# A nanobody at the surface of a DUF4139 protein

The starting design was a 113-residue nanobody directed at a bacterial DUF4139 domain-containing protein, of which the sequence shown may be a single domain.

Target sequence: MPVRKRLVYYGAQDYYRNSYGTPIGNQKVGVYLEIRNGKADHLGLPLPKGKVRVYKADASGSQEFVGEDWIDHTPEDERVKIKMGNAFDLVGERTQKDWRRIADRVWEVEWEIVLRNHKKLGQIVTVIEPVPGDWQVLSSTHPCEKSDRHTLTWELAVPREGVAKLVYRLRTRY

Starting nanobody: DVQLQASGGGSVQAGGSLRLSCVASQNTSIFKQVGWYRQVPGSQRERVALIDGDNPAYAGSVEGRFTISRDNAKNSIYLQMNNLKPEDSAVYYCRAWRRNTYWGQGTQVTVSS

A model of the two together, with the target as the first chain:
């Protein structure tokens, strides 16, 4: 079964307010396991909604629990993404650098995403951002791809013991 | 317009080495990100190695075995692959980006036991 392990930053998730009412944005980079539900992988059947537990065999054949997650009913040939936890040595910060009205029902926003890597090795981190309405990317410091109608994805190389900064500007019409 | 030509694939036994090359029709110094991706039939293309500016990074499955480099004097992007394993068998694609994304045509790597 082809399985991929990915580091993913969802900058717009997990907002909360501290005891003083101050909004705190997401700082966590998640570790995810992606599994394809396909016939070539001997899975090829719709997966029922429920809790999935993932185990990894070590060199001795003993199984080690690596993660669990809830999944929705998964059609054949779809990918299942299971969150295994958070990467403690990676920190993200998401800042709105600019927000303005350009015309009636037309807005522009500029986002800055800073990823800090405390590991001794360079890490590839996938950044996922929501994009509402009818949108257009006006500028980006890194290549982005549309993963679905309302989701943009970047792949960033975050240097060992260093920082990567993504800045992008979005125009939205509603 | 930018064209990328990938080469250097082939068949090798496990533990062997290959060096992939990707030659651009323009000077590679203009690209803000370059990288190598790979694809096995029935799977999505996965990232293998990237250079962001001057900062290389690797997927965990190849770290310590693969080295990405760029030689702007030769308009080339390289992937040195050492200690190859059967699971490294795939079509390898180079990618370059400045404002648009450009892909090479792919080169097949086959690693046998």
């Amino acid at each position: 079964m082809p399985v991929r392990k990915r580091l993913v930053y969802y900058g717009a998730q997990d907002y909360y307010r501290n005891s003083y009412g101050t909004p705190i944005g997401n700082q966590k980079v998640g570790v995810y396991l992606e599994i394809r539900n396909g016939k070539a992988d001997h899975l090829g059947l719709p997966l029922p909604k429920g809790k999935v537990r993932v185990y990894k065999a070590d060199a001795s054949g003993s199984q080690e629990f690596v993660g669990e997650d809830w999944i929705d009913h998964t059609p054949e040939d779809e990918r299942v993404k299971i969150k295994m936890g958070n990467a403690f040595d990676l920190v993200g910060e998401r800042t709105q650098k600019d927000w303005r009205r350009i015309a009636d029902r037309v807005w522009e926003v500029e986002w800055e995403i800073v990823l800090r890597n405390h590991k001794k090795l360079g890490q590839i981190v996938t950044v996922i951002e929501p994009v509402p309405g009818d949108w257009q990317v006006l500028s980006s410091t890194h290549p982005c791809e549309k993963s679905d109608r309302h989701t943009l994805t970047w792949e960033l190389a975050v240097p060992r013991e260093g920082v990567a900064k993504l800045v992008y500007r979005l125009r939205t019409r509603y | 317009d930018v064209q990328l030509q990938a080469s250097g694939g082939g068949s090798v036994q496990a533990g062997g080495s290959l060096r992939l090359s990707c030659v651009a029709s323009q000077n590679t110094s203009i690209f803000k990100q370059v990288g190598w991706y790979r694809q096995v039939p029935g799977s999505q293309r996965e990232r293998v190695a990237l250079i962001d500016g001057d900062n290389p990074a690797y997927a965990g499955s190849v770290e310590g075995r693969f080295t990405i480099s760029r030689d702007n004097a030769k308009n080339s992007i390289y992937l040195q692959m050492n200690n190859l394993k059967p699971e490294d068998s795939a079509v390898y694609y180079c990618r370059a980006w400045r404002r648009n994304t450009y892909w090479g045509q792919g080169t097949q790597v086959t690693v046998s036991s």

Residues are numbered sequentially along each chain, not by an antibody scheme. All structures and outcomes here came from computation, and no affinity was measured.

The nanobody sat against a patch of strands and loops. In CDR2, its L50, D52, N55 and A57 lay along the target's G122 to I124 and E155 to P159. Its Q33 in CDR1, with R95 and W97 in CDR3, gathered around the target's P143. Salt bridges joined binder R47 to target E155 and binder R95 to target E145, while the framework also reached the target's R4, R36 and L121.

Each variant was compared with the parent sequence, meaning the best design up to that point.

## CDR2 and CDR1 against the target's strands

The first mutation was A57->P, at a CDR2 alanine that packed against the target's G122, Q123 and A157. Think of it as a large downgrade to predicted binding. The variant had no reliable pose. Proline restricts the backbone and removes its amide hydrogen, which may have distorted a segment lying close to the target. A57 stayed.

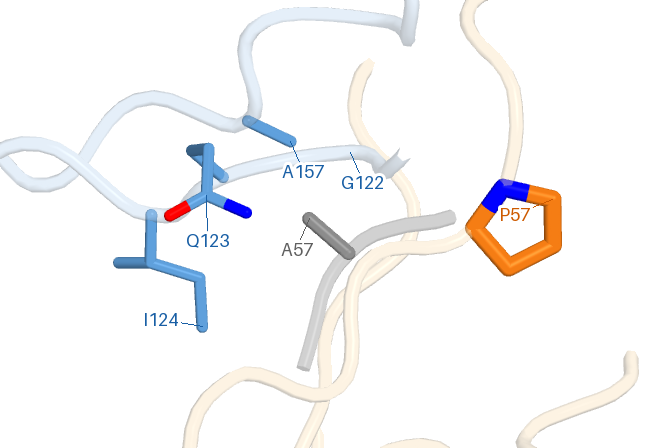
A57->P laid onto the parent's pose near target G122, Q123, I124 and A157, with the old side chain gray, the new one orange and target residues blue. The close-ups each come from a single predicted structure, whose polar contacts are dashed; the text follows the consensus of the predictions, so the two can differ.

Next came Q33->R + P56->N. Binder Q33 rested on the target's P143 and hydrogen-bonded to the backbone of E155, whereas binder P56 only grazed target G122. The effect on predicted binding, judged against the parent sequence, was a large reduction, and the complex could not be placed with confidence. Arginine may have been too long for the glutamine's site, or asparagine may have loosened CDR2, but the pair could not separate these explanations. Neither mutation was kept.

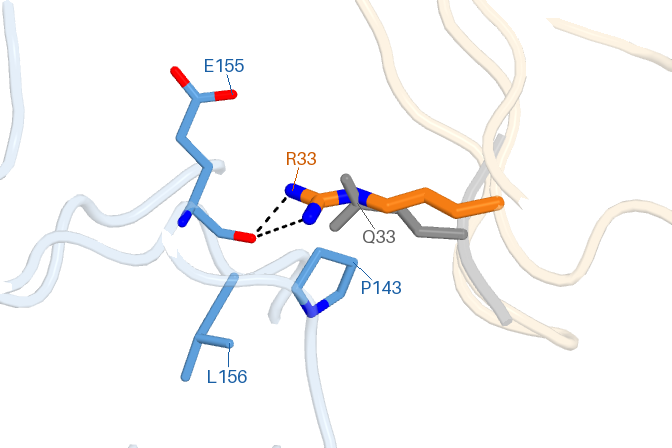
Q33->R with target P143, E155 and L156.

A57->K returned to the alanine nestled against target G122, Q123 and A157. With this mutation, the modelled association seemed to deteriorate sharply, and no dependable pose emerged. A long, charged lysine probably could not fit where a methyl group had. Together with the proline result, this suggested a tight site suited to a small residue, and alanine remained.

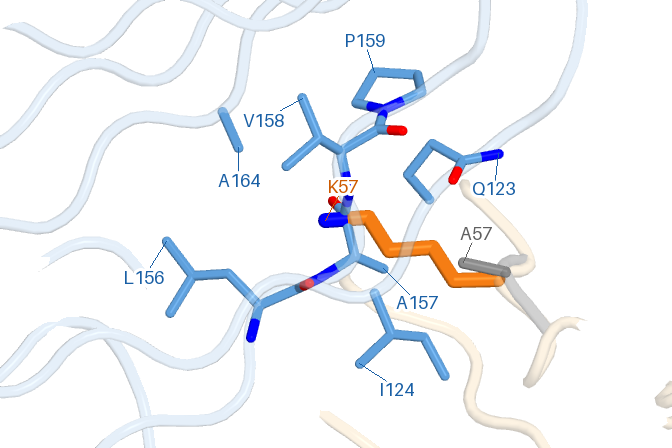
A57->K laid onto the parent's pose among target Q123, I124, L156, A157 and P159.

L50->I altered a binder leucine that packed on the target's I124 and E155. As modelled, it appeared to impair binding severely, leaving the pose uncertain. Isoleucine is the same size as leucine but branches nearer the backbone, so shape probably mattered here as well as hydrophobicity. Leucine was retained.

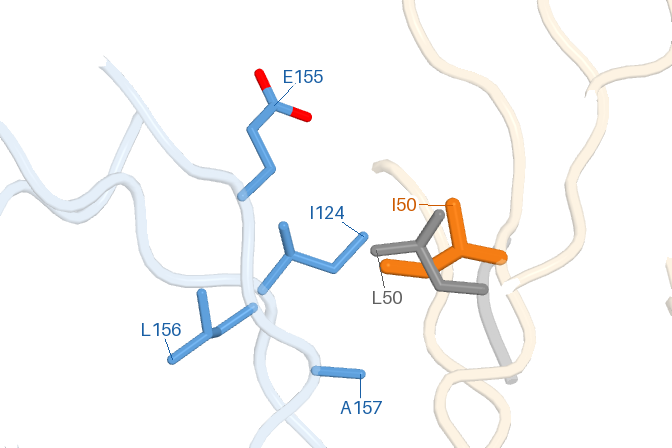
L50->I with target I124, E155, L156 and A157.

D52->G removed a binder side chain that lay against target A157 and hydrogen-bonded to its backbone. With glycine, predicted binding weakened greatly, and no trustworthy pose was found. Glycine offers no side chain for that bond and makes a loop more flexible, and either could have unsettled CDR2. The parent sequence was unchanged.

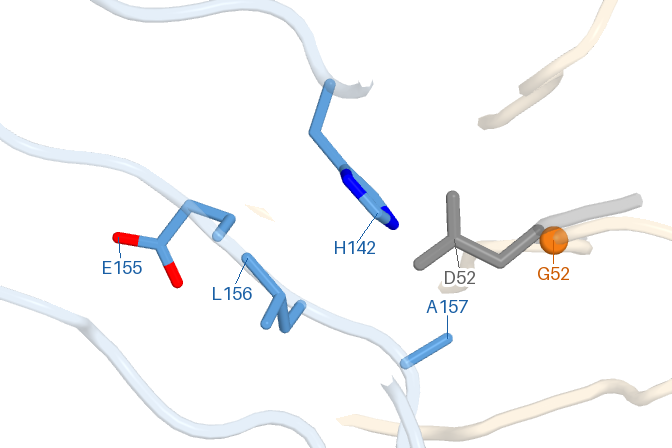
D52->G with target H142, E155, L156 and A157.

## The edges of CDR2 and the CDR3 contact

P56->V + Y58->W changed two lightly engaged binder residues: P56 brushed target G122, and Y58 brushed G122 and I124. With both mutations present, the binder's hold was predicted to tighten. W58 packed on the target's L121 and G122, V56 made only glancing contact with G122, A157 and P159, and binder N55 gained packing on A157. The broad indole against the target's loop offered a plausible reason, although this variant alone could not divide the credit. It became the parent sequence.

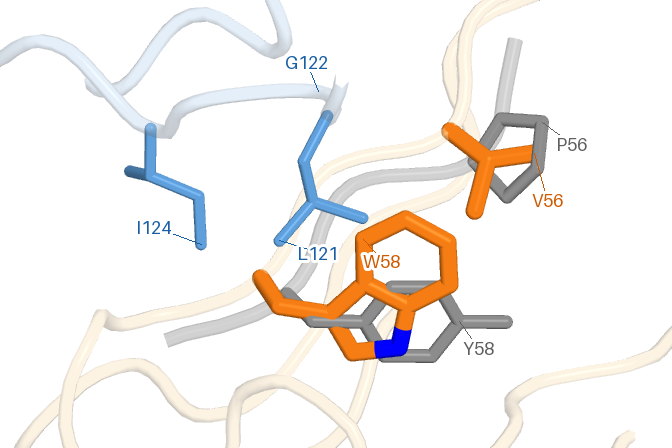
P56->V + Y58->W with target L121, G122 and I124.

W97->Y replaced the CDR3 tryptophan that covered the target's T141, H142 and P143. Think of this as a steep downgrade in computed binding. No convincing pose remained. Aromatic rings pack well on proline and histidine, but tyrosine's smaller ring may have covered too little of this loop. W97 stayed.

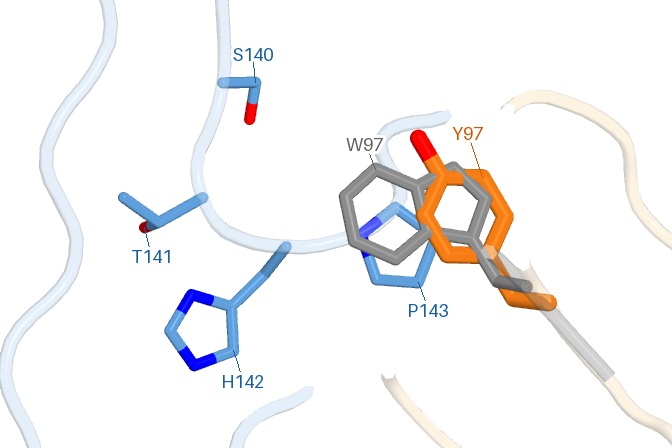
W97->Y beside target S140, T141, H142 and P143.

N55->Y + T101->I paired a mutation in CDR2, where N55 packed on target A157 and P159, with one in CDR3, where T101 had no consistent target contact. Relative to the parent sequence, the effect was a large fall in predicted binding, with no settled pose. Position 55 was the likelier cause because it touched the target, though an indirect effect through CDR3 was possible. The pair was dropped.

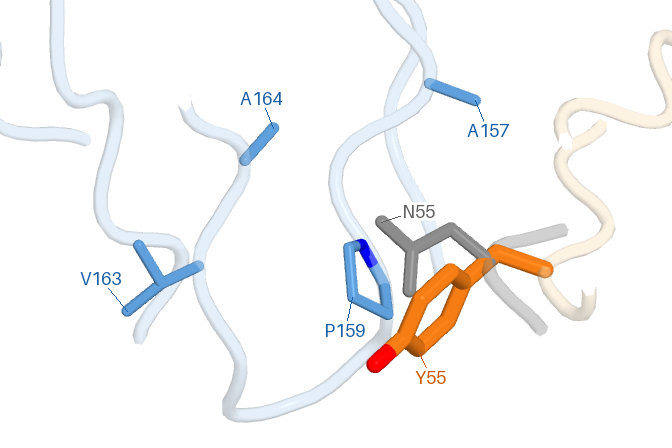
N55->Y with target A157, P159, V163 and A164.

N55->Y was then made alone, again replacing the asparagine against target A157 and P159. The predicted association seemed to deteriorate badly, and the pose was again unresolved. Tyrosine was therefore enough to cause such a loss, perhaps by crowding the target's loop or changing the CDR2 turn. The effect of T101->I by itself remained unknown, and N55 was kept.

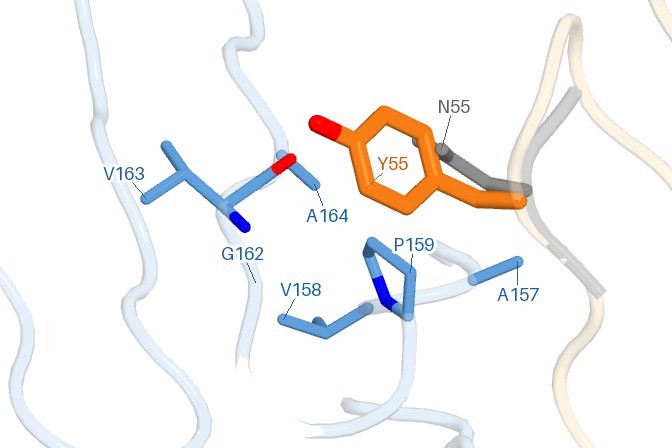
N55->Y laid onto the parent's pose near target A157, V158, P159, V163 and A164.

N55->S put a smaller polar residue at that same contact with target A157 and P159. In the model it appeared to impair binding, though less than tyrosine had. Serine still packed on both target residues, so the contacts did not explain the loss. With larger and smaller replacements both faring worse, asparagine's particular shape or backbone preferences may have suited the turn. It remained in the parent sequence.

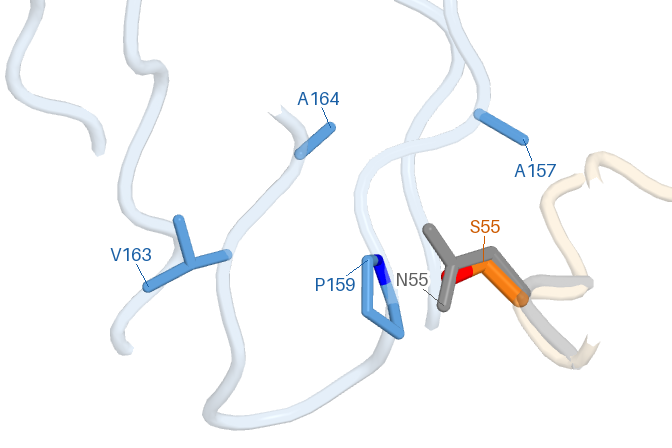
N55->S with target A157, P159, V163 and A164.

V56->P restored the original residue where the binder's valine skimmed target G122, A157 and P159. With proline back, predicted binding improved. P56 only brushed G122 and A157, and binder N55 lost its packing on A157, so added contact was not the reason. Proline may instead have held CDR2 in a suitable shape. This variant became the parent sequence and differed from the start only by Y58->W, which assigned the earlier gain to the tryptophan.

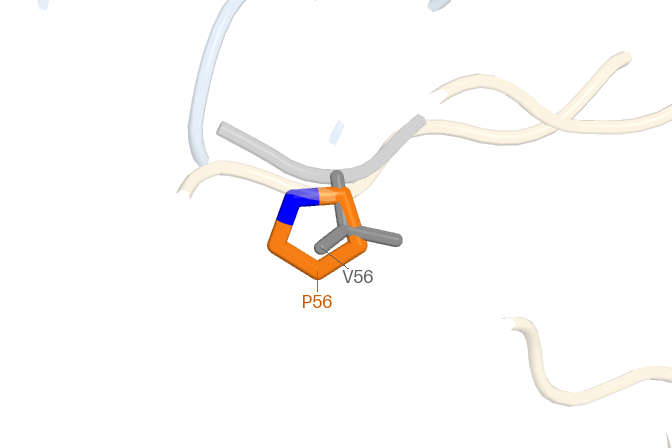
V56->P, with no target residue close enough to be drawn.

## CDR1 and the backbone contacts of CDR2

Q33->D changed the binder glutamine that packed on target P143 and hydrogen-bonded to the backbone of E155. With aspartate present, the binder's hold was expected to loosen greatly. D33 still touched P143, but the backbone bond was gone. Binder D52 also lost its packing and hydrogen bond at target A157, bonding to H142 instead. Aspartate is shorter than glutamine, lacks its side-chain donor and brings negative charge near target E155 and binder D52, any of which could have disrupted the arrangement. Q33 was retained.

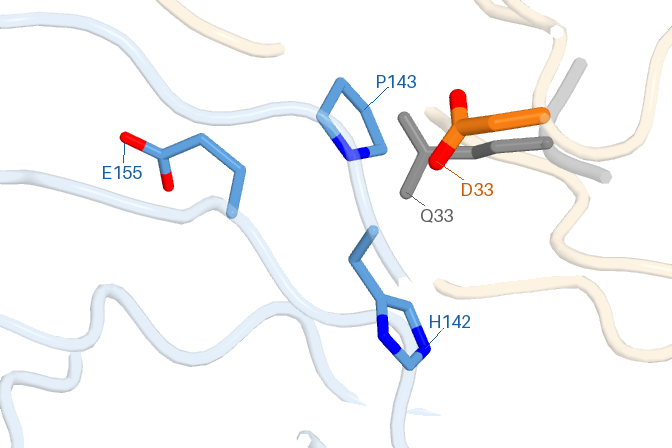
Q33->D with target H142, P143 and E155.

V34->L enlarged the neighbouring CDR1 residue, which had no steady contact with the target. Think of it as a roughly neutral mutation for predicted binding. Leucine likewise made no lasting contact. This side chain probably faced the nanobody's core, which could absorb a modest hydrophobic change. The parent sequence kept valine.

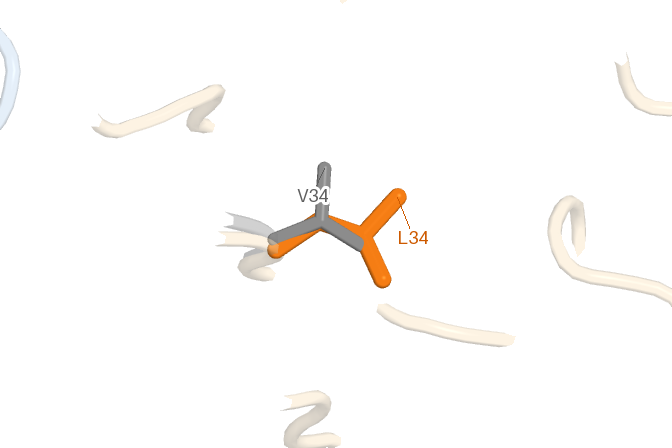
V34->L, with no target residue near enough to appear.

W58->Q replaced the binder tryptophan that, in the current parent sequence, packed on target L121 and G122 and made backbone-to-backbone hydrogen bonds with G122 and I124. The effect on computed binding was an improvement. Yet Q58 only grazed G122 and I124, and binder A57 lost a contact it had been making with I124. The contacts did not account for the gain, but a large ring was evidently not required here. Q58 was carried into the parent sequence.

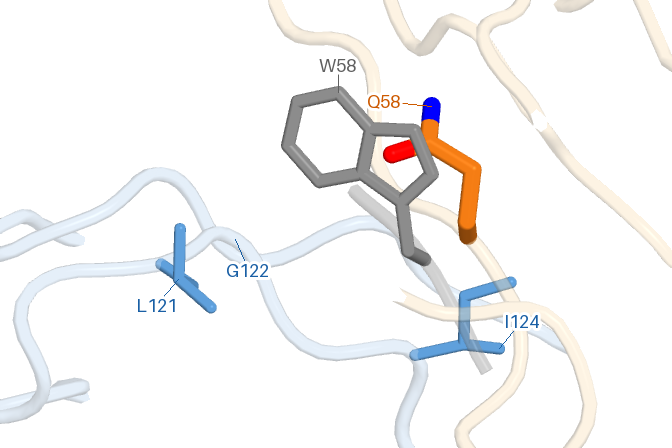
W58->Q with target L121, G122 and I124.

D52->Q lengthened and neutralized the binder aspartate that packed on target A157 and bonded to its backbone. With this mutation, the modelled association seemed to deteriorate, though less severely than the drop seen with glycine. Q52 packed on target H142 and no longer engaged A157. Both replacements were consistent with a need for a short hydrogen-bond acceptor positioned at that backbone. D52 stayed.

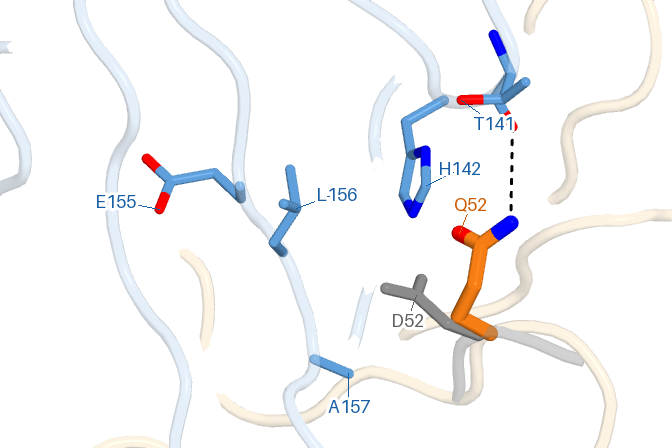
D52->Q with target T141, H142, E155, L156 and A157.

## What the target's surface favors

The best design overall was the W58->Q variant, which differed from the start only by Y58->Q. Its predicted binding was far better than the starting design's, and its interface was modelled with confidence.

Final nanobody: DVQLQASGGGSVQAGGSLRLSCVASQNTSIFKQVGWYRQVPGSQRERVALIDGDNPAQAGSVEGRFTISRDNAKNSIYLQMNNLKPEDSAVYYCRAWRRNTYWGQGTQVTVSS

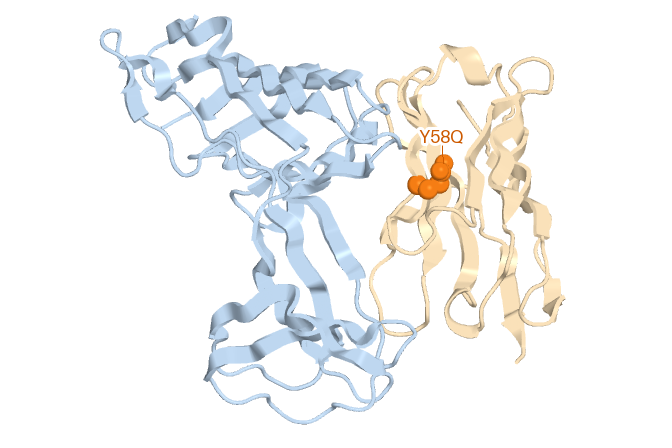
The whole final complex, with the target pale blue, the binder pale orange and the side chain that differs from the start shown as orange spheres.

The predictions favored a close fit along the target's strands: a small alanine at binder position 57, leucine at 50 against target I124 and E155, and asparagine at 55 beside target P159. They also favored side chains able to reach the target's backbone, with binder Q33 at E155 and binder D52 at A157. Over the target's T141 to P143 loop, the broad ring of binder W97 was preferred. The salt bridges from binder R47 to target E155 and binder R95 to target E145 persisted, and binder E46 gained one with target R4, although none of these residues was mutated.

At the margin, the predictions favored proline over valine at binder position 56, and glutamine over tryptophan or tyrosine at 58, despite its light contact. They argued against proline or lysine at 57, isoleucine at 50, aspartate at 33, glycine or glutamine at 52, tyrosine or serine at 55, and tyrosine at 97. Even conservative swaps were costly in the modelled core of this interface, and the room for improvement lay at its edge.